# Reading a minibinder's interface with endoribonuclease L-PSP

The surface this binder covers on endoribonuclease L-PSP, from Gammaproteobacteria, consists of a helix with several small or nonpolar side chains, a strand with backbone available for hydrogen bonding, and a loop carrying a proline and a lysine. The 91-residue minibinder lays its first helix against the target's helix and pairs its fourth strand with the target's strand.

Target sequence: MSAQARQSLNNVKAIVEAAGLTVGDIVKTTVFVKDLNDFATVNATYEAFFTEHNATFPARSCVEVARLPKDVKIEIEAIAVRR

Starting binder: RRVRRRRYRAKASPVRAARAAIKEYARRLVDGRTVTIYVYFADDDEDEDKPPIRARMIRRRGDSVLIPTIRAVPADDDDVDVVVEVIEEEQ

In silico complex, binder last:
Amino acid sequence: MSAQARQSLNNVKAIVEAAGLTVGDIVKTTVFVKDLNDFATVNATYEAFFTEHNATFPARSCVEVARLPKDVKIEIEAIAVRR
Amino acid sequence: RRVRRRRYRAKASPVRAARAAIKEYARRLVDGRTVTIYVYFADDDEDEDKPPIRARMIRRRGDSVLIPTIRAVPADDDDVDVVVEVIEEEQ
Repeated sequence: MSAQARQSLNNVKAIVEAAGLTVGDIVKTTVFVKDLNDFATVNATYEAFFTEHNATFPARSCVEVARLPKDVKIEIEAIAVRR
Repeated sequence: RRVRRRRYRAKASPVRAARAAIKEYARRLVDGRTVTIYVYFADDDEDEDKPPIRARMIRRRGDSVLIPTIRAVPADDDDVDVVVEVIEEEQ
């Protein structure tokens, strides 16, 4: 779980930076997990990620889903805004 | 209201292909325009409802909003055949 969570967050970072924004511009995330029993591990990885980037934590929703595409364990959607 | 579509193939990781397209279209994003970028694996006969990457960019009154949806895929740097689809909408 932690490896997939880190990879998802790194991919979000790459996409946000390509648009000219930063991790600190992320204001909302939605975390989709297959199994909420993984939440402690996901949360630890998530908090470390934003702390490492000196970012405040965005608003977050976390939901358990029956199945994700390609049977991955986690998917992360983000909203980033620059004013 | 106008809609423009562009679709092309590339040999890249899905993330690298998305980054390139996002960089190109973010520079040209203006108020009243929405850009949506999808990246698919080209040779999977993939269900189009489940692309590995979707990103939507909107500009309003000088603000930029990015809404990426990214699956946790393995950190695979190998180039694969992908299809990039870009949809531009004007309000």

Every structure and every change in binding here is a prediction, not a measurement. Swaps are always in the binder, and each variant is built on and compared with the current lead, initially the starting design.

## The strands and the facing helices

Problem: S64E: keep or toss, binding-wise?

Solution: Either; predicted binding is unaffected, so the current lead stays. On the binder's fourth strand, S64 makes a backbone hydrogen bond with target R82. Glutamate forms a salt bridge with that arginine instead, apparently an even trade.

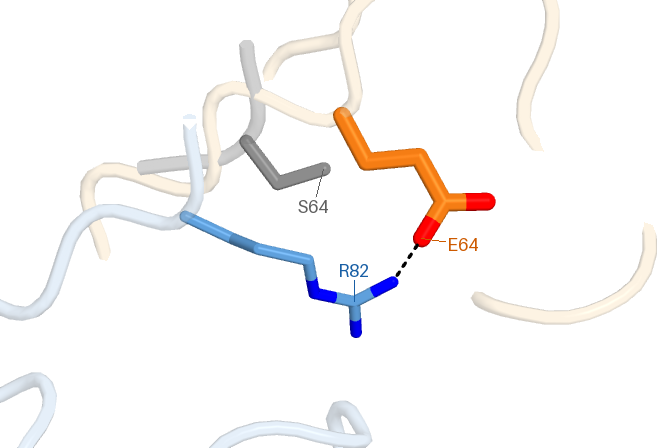
S64E beside target R82, with the old side chain gray, the new one orange and the target blue. Here and below, any dashes link polar atoms that lie close in one sampled model; only those that persist from model to model count as bonds in the text.

Problem: What verdict would you give R54K for binding the target?

Solution: Neutral; computed binding is flat. R54, on the binder's third strand, forms a salt bridge with target E77, while lysine keeps the charge but finds no lasting partner. That bridge seems to contribute little.

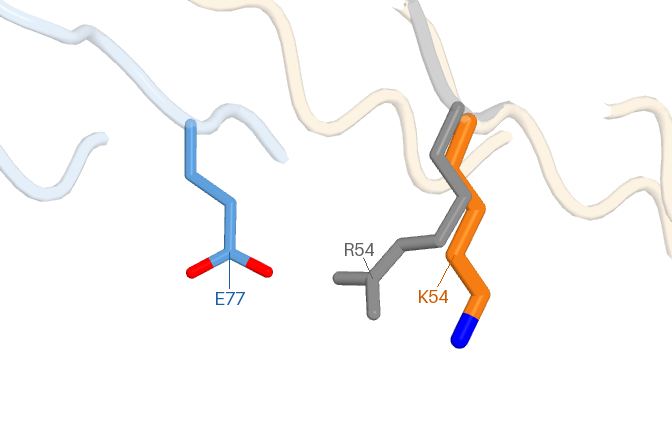
R54K with target E77.

Problem: Classify the effect of V15L/T69E on binding as increased, decreased, or unchanged.

Solution: Unchanged, as modelled. In the binder's first helix, V15 touches target N11, and the longer leucine also reaches A14 and I15. On the fourth strand, T69 hydrogen-bonds to target E77, whereas glutamate puts negative charge beside negative charge. A gain and a penalty may cancel, but neither swap is tested alone.

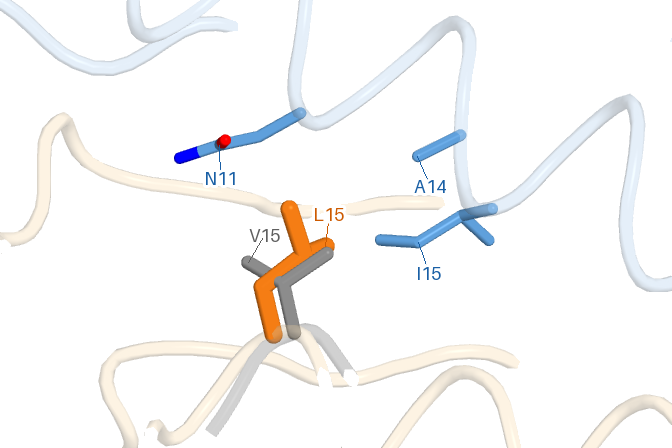
V15L with target N11, A14 and I15.

Problem: Determine whether D63M/I70M retains, exceeds, or falls short of the current lead's binding.

Solution: It is predicted to retain it. At one end of the binder's fourth strand, D63 only grazes target R82, while methionine rests against V81. At the other, M70 keeps isoleucine's contacts with target N11, V12 and I15 and its backbone bond to I76, adding a backbone hydrogen bond to S8. The extra contacts bring no evident benefit.

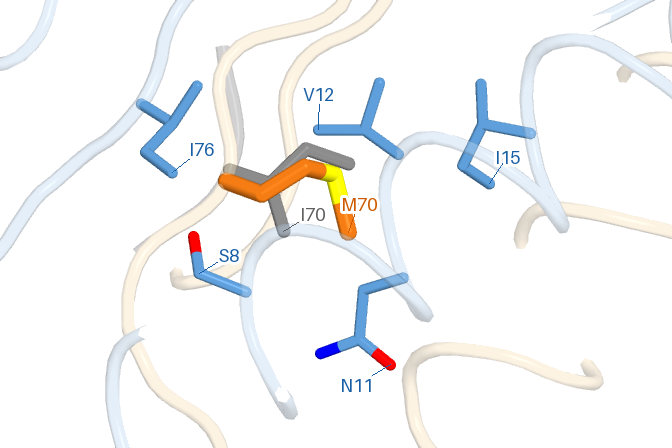
I70M with target S8, N11, V12, I15 and I76.

Problem: Does I22V/K50N render the binder less effective at binding the target?

Solution: No, more effective by prediction, and this variant becomes the current lead. In the binder's first helix, the smaller V22 keeps target A18 and A19 but loses I15. In a binder loop, N50 lies against target P69 as lysine did, and elsewhere binder R71 gains contact with target V72. Valine might let the helices settle together, or removing a positive charge near target K70 might help; neither swap can take the credit alone.

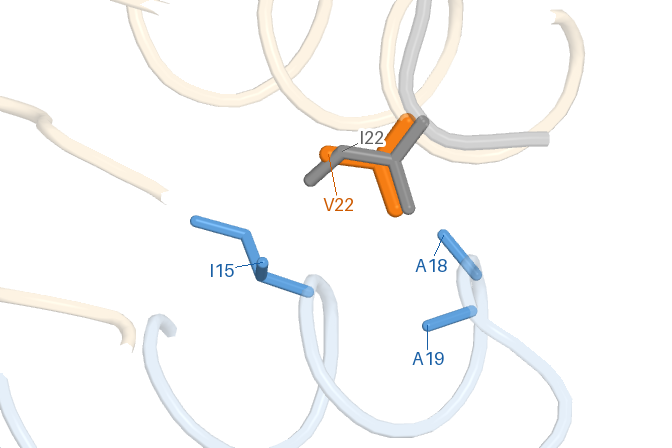
I22V with target I15, A18 and A19.

Problem: V65W: keep or toss for binding?

Solution: Either; modelled binding is unaffected, and valine stays. Both side chains reach from the binder's fourth strand to target V81. The large ring finds no new partner, while contacts from binder I67 to target E77 and binder T69 to target E75 drop away.

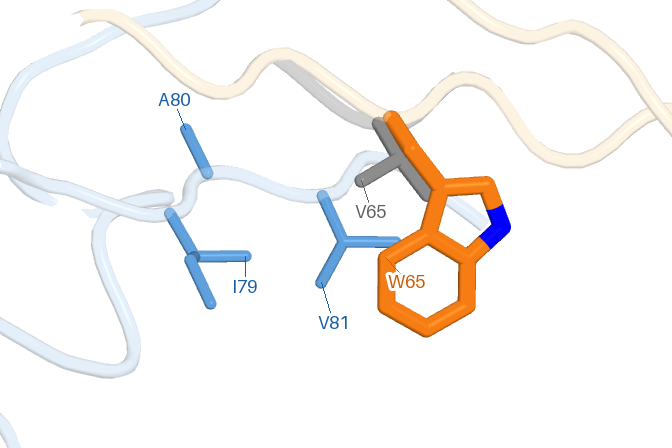
V65W with target I79, A80 and V81.

Problem: What is your verdict on M57W?

Solution: Unfavourable; predicted binding goes down, so methionine stays. M57, on the binder's third strand, hardly reaches target A19. Tryptophan presses against it, but binder L66 loses its own contact there. Binder R71 also leaves target V72, and binder A72 loses a backbone bond to target I74. The bulky ring plausibly disturbs the fit along the paired strands.

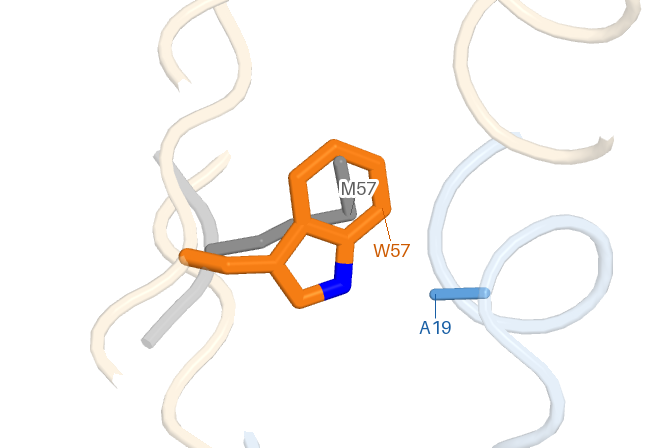
M57W with target A19.

## The loops and the adjoining strand end

Problem: Does V73Y retain, exceed, or fall short of the current lead's binding?

Solution: It retains it in the prediction and is not carried forward. In a binder loop, V73 makes a backbone hydrogen bond to target Q7. Tyrosine bonds instead to target N11 and meets P69, K70 and E75, and the whole binder shifts. Binder L66 loses target I15 and V16 but gains V81, binder I67 gains target A19 and L21, and binder S64 loses its backbone bond to target R82. Gains and losses appear to balance.

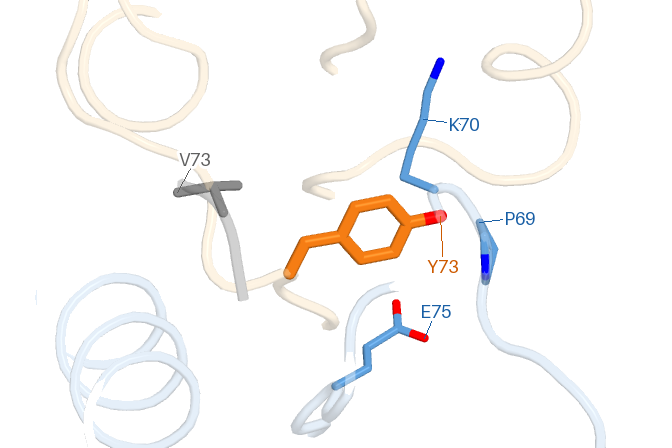
V73Y with target P69, K70 and E75, the old binder superimposed on the new pose.

Problem: With D44S, is binding increased, decreased, or unchanged?

Solution: Unchanged, as computed. D44, in a binder loop, forms a salt bridge with target K70, which serine merely brushes. Exposed charge pairs compete with water, which may explain why this one is dispensable.

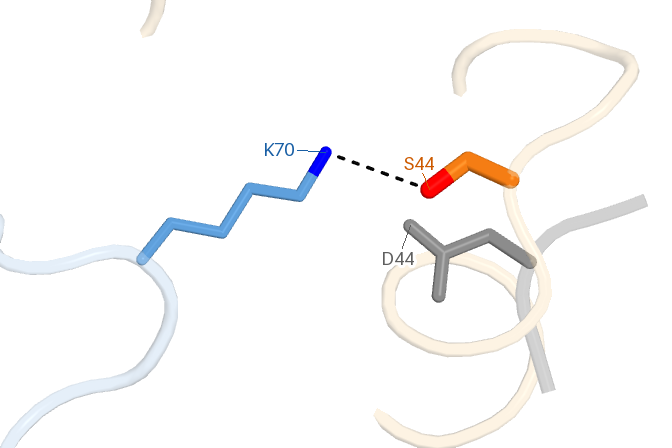
D44S with target K70.

Problem: Does I70A make the binder less effective?

Solution: No, it is predicted to bind better and becomes the current lead. On the fourth strand, I70 touches target N11 and V12. Alanine gives up V12 but keeps N11 and the backbone bond to target I76. Binder P68 now meets target V12, binder I53 meets target I15, and binder E46 meets target K70, though binder A72 loses its backbone bond to target I74. A small side chain may let its neighbours approach, consistent with the lack of gain from the earlier variant containing methionine here.

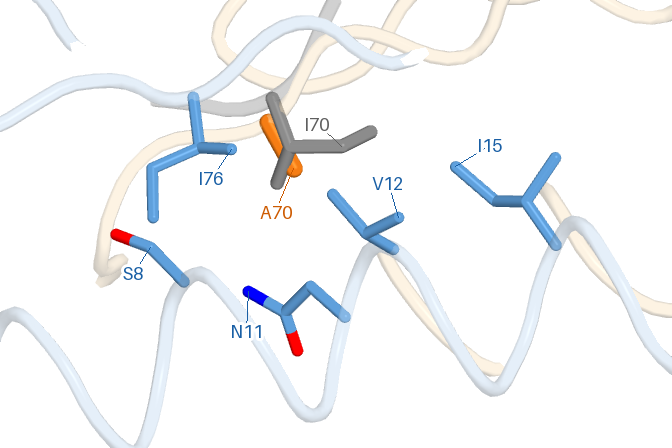
I70A with target S8, N11, V12, I15 and I76.

## The nonpolar face of the target helix

Problem: V22M: keep or toss, binding-wise?

Solution: Either; expected binding is unaffected, and valine stays. In the current lead, V22 on the first helix again touches target I15 as well as A18 and A19. Methionine covers the same patch, and binder M57 gains contact with target A19. The site seems to accept nonpolar side chains of different lengths.

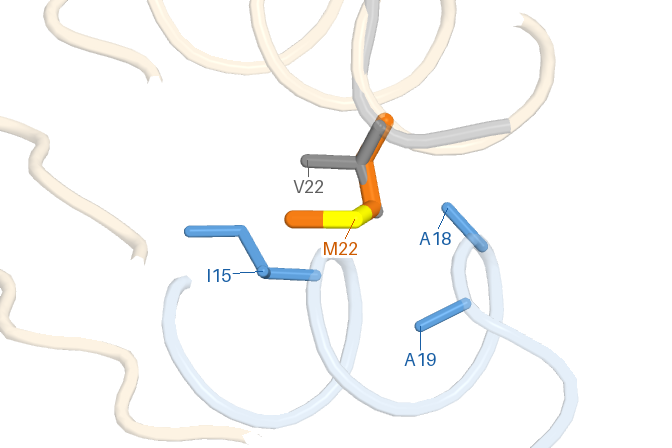
V22M with target I15, A18 and A19.

Problem: What verdict would you give L66I?

Solution: Neutral; predicted binding is flat. From the binder's fourth strand, leucine nestles against target I15, V16 and A19. Isoleucine, branching nearer the backbone, touches A19 and L21, and binder P68 picks up target V16. The backbone bond to target A80 survives, so the swap seems only to redistribute nonpolar contact.

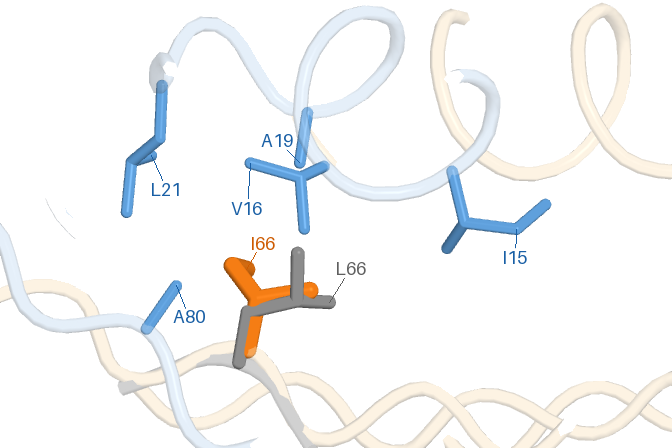
L66I with target I15, V16, A19, L21 and A80.

Problem: Classify the effect of V22E on binding as increased, decreased, or unchanged.

Solution: Sharply decreased, by prediction, so valine stays. V22 sits against target I15, A18 and A19, but with glutamate the binder cannot be placed reliably, leaving no new contacts to read. The likely cause is the cost of stripping water from a charge on a patch that offers it no partner. Isoleucine, valine and methionine avoid that cost.

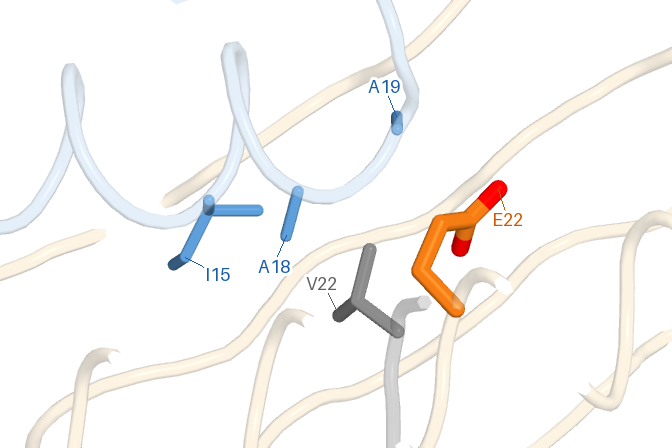
V22E with target I15, A18 and A19.

## The rim of the interface

Problem: Determine whether D63L retains, exceeds, or falls short of the current lead's binding.

Solution: It exceeds it, as modelled, and becomes the current lead. On the fourth strand, D63 by now touches target R83. Leucine keeps that contact and adds target V81, while binder D47 gains target K70. A nonpolar side chain probably suits the valine and the arginine's hydrocarbon stem. Methionine also reached V81 without a gain, but alongside I70M and in an earlier lead, so shape or context may matter too.

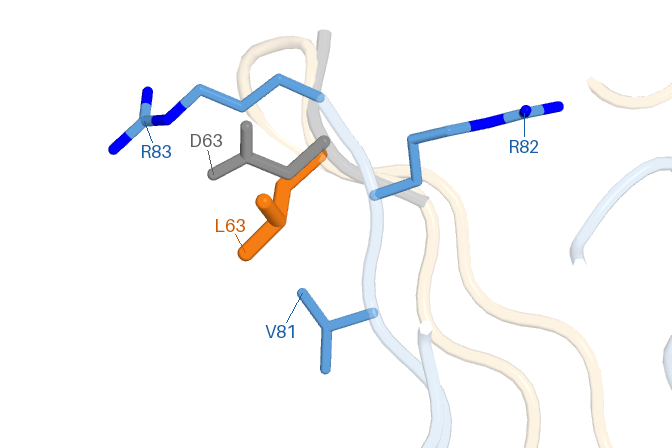
D63L with target V81, R82 and R83.

Problem: Does A72S render the binder less effective?

Solution: No; it is predicted to be equally effective, and alanine stays. In the loop after the fourth strand, either residue touches target Q4 and Q7 and makes a backbone hydrogen bond to S8. The hydroxyl adds no new interaction, and binder V22 loses target I15 without apparent cost.

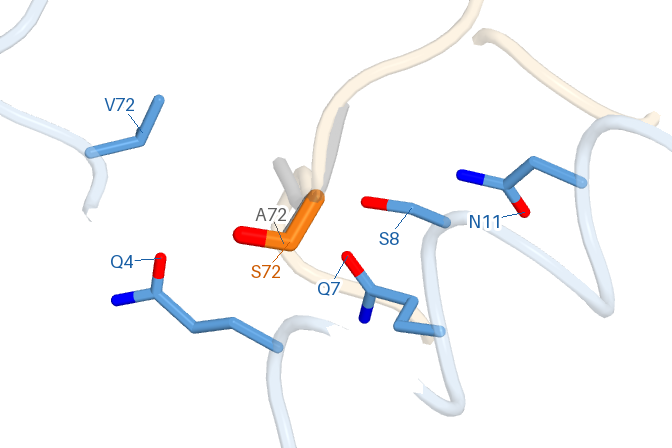
A72S with target Q4, Q7, S8, N11 and V72.

Problem: E46D: keep or toss for binding?

Solution: Either; computed binding is unaffected, and glutamate stays. E46, in the binder's second helix, lies along target K70 and hydrogen-bonds to its backbone. The shorter aspartate scarcely reaches it, and binder D47 loses its contact too. As with D44S, loosening the hold on this lysine seems to cost little.

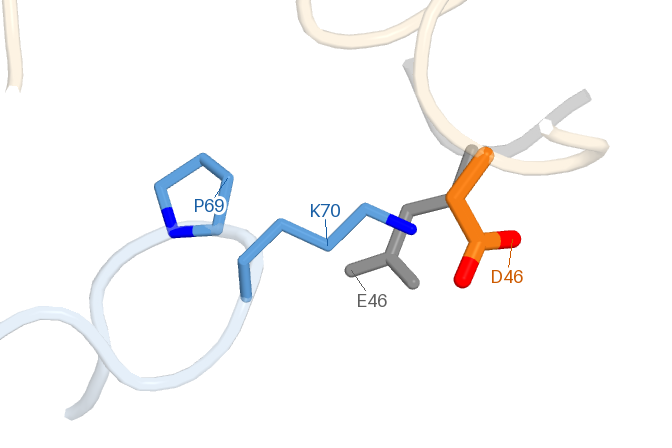
E46D with target P69 and K70.

## The whole interface

The best design overall carries I22V/K50N/D63L/I70A. It is predicted to bind far better than the start, with a confidently modelled interface.

Its sequence: RRVRRRRYRAKASPVRAARAAVKEYARRLVDGRTVTIYVYFADDDEDEDNPPIRARMIRRRGLSVLIPTARAVPADDDDVDVVVEVIEEEQ

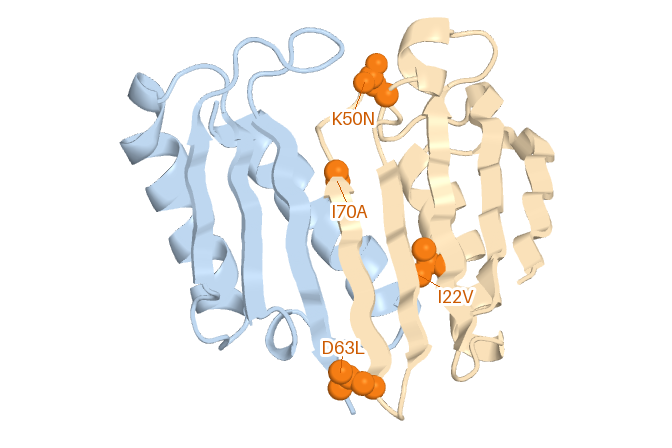
The final complex, with the target pale blue, the binder pale orange and side chains that differ from the start as orange spheres.

What does this target want? The predictions favour a binder strand whose backbone at positions 64, 66, 68 and 70 pairs with target R82, A80, A78 and I76, together with nonpolar cover for target I15, V16, A18 and A19. On the binder, that means valine or methionine at 22, leucine or isoleucine at 66, and P68 alongside, though that proline is never varied. They also favour a small alanine at binder position 70 and a nonpolar leucine at 63. Binder N50 is supported only in company with V22.

The predictions argue most strongly against a negative charge at binder position 22, and also against tryptophan's bulk at 57. Individual salt bridges to target K70, E77 or R82 come and go with little computed effect, so a close nonpolar fit beside the paired strands appears to matter more.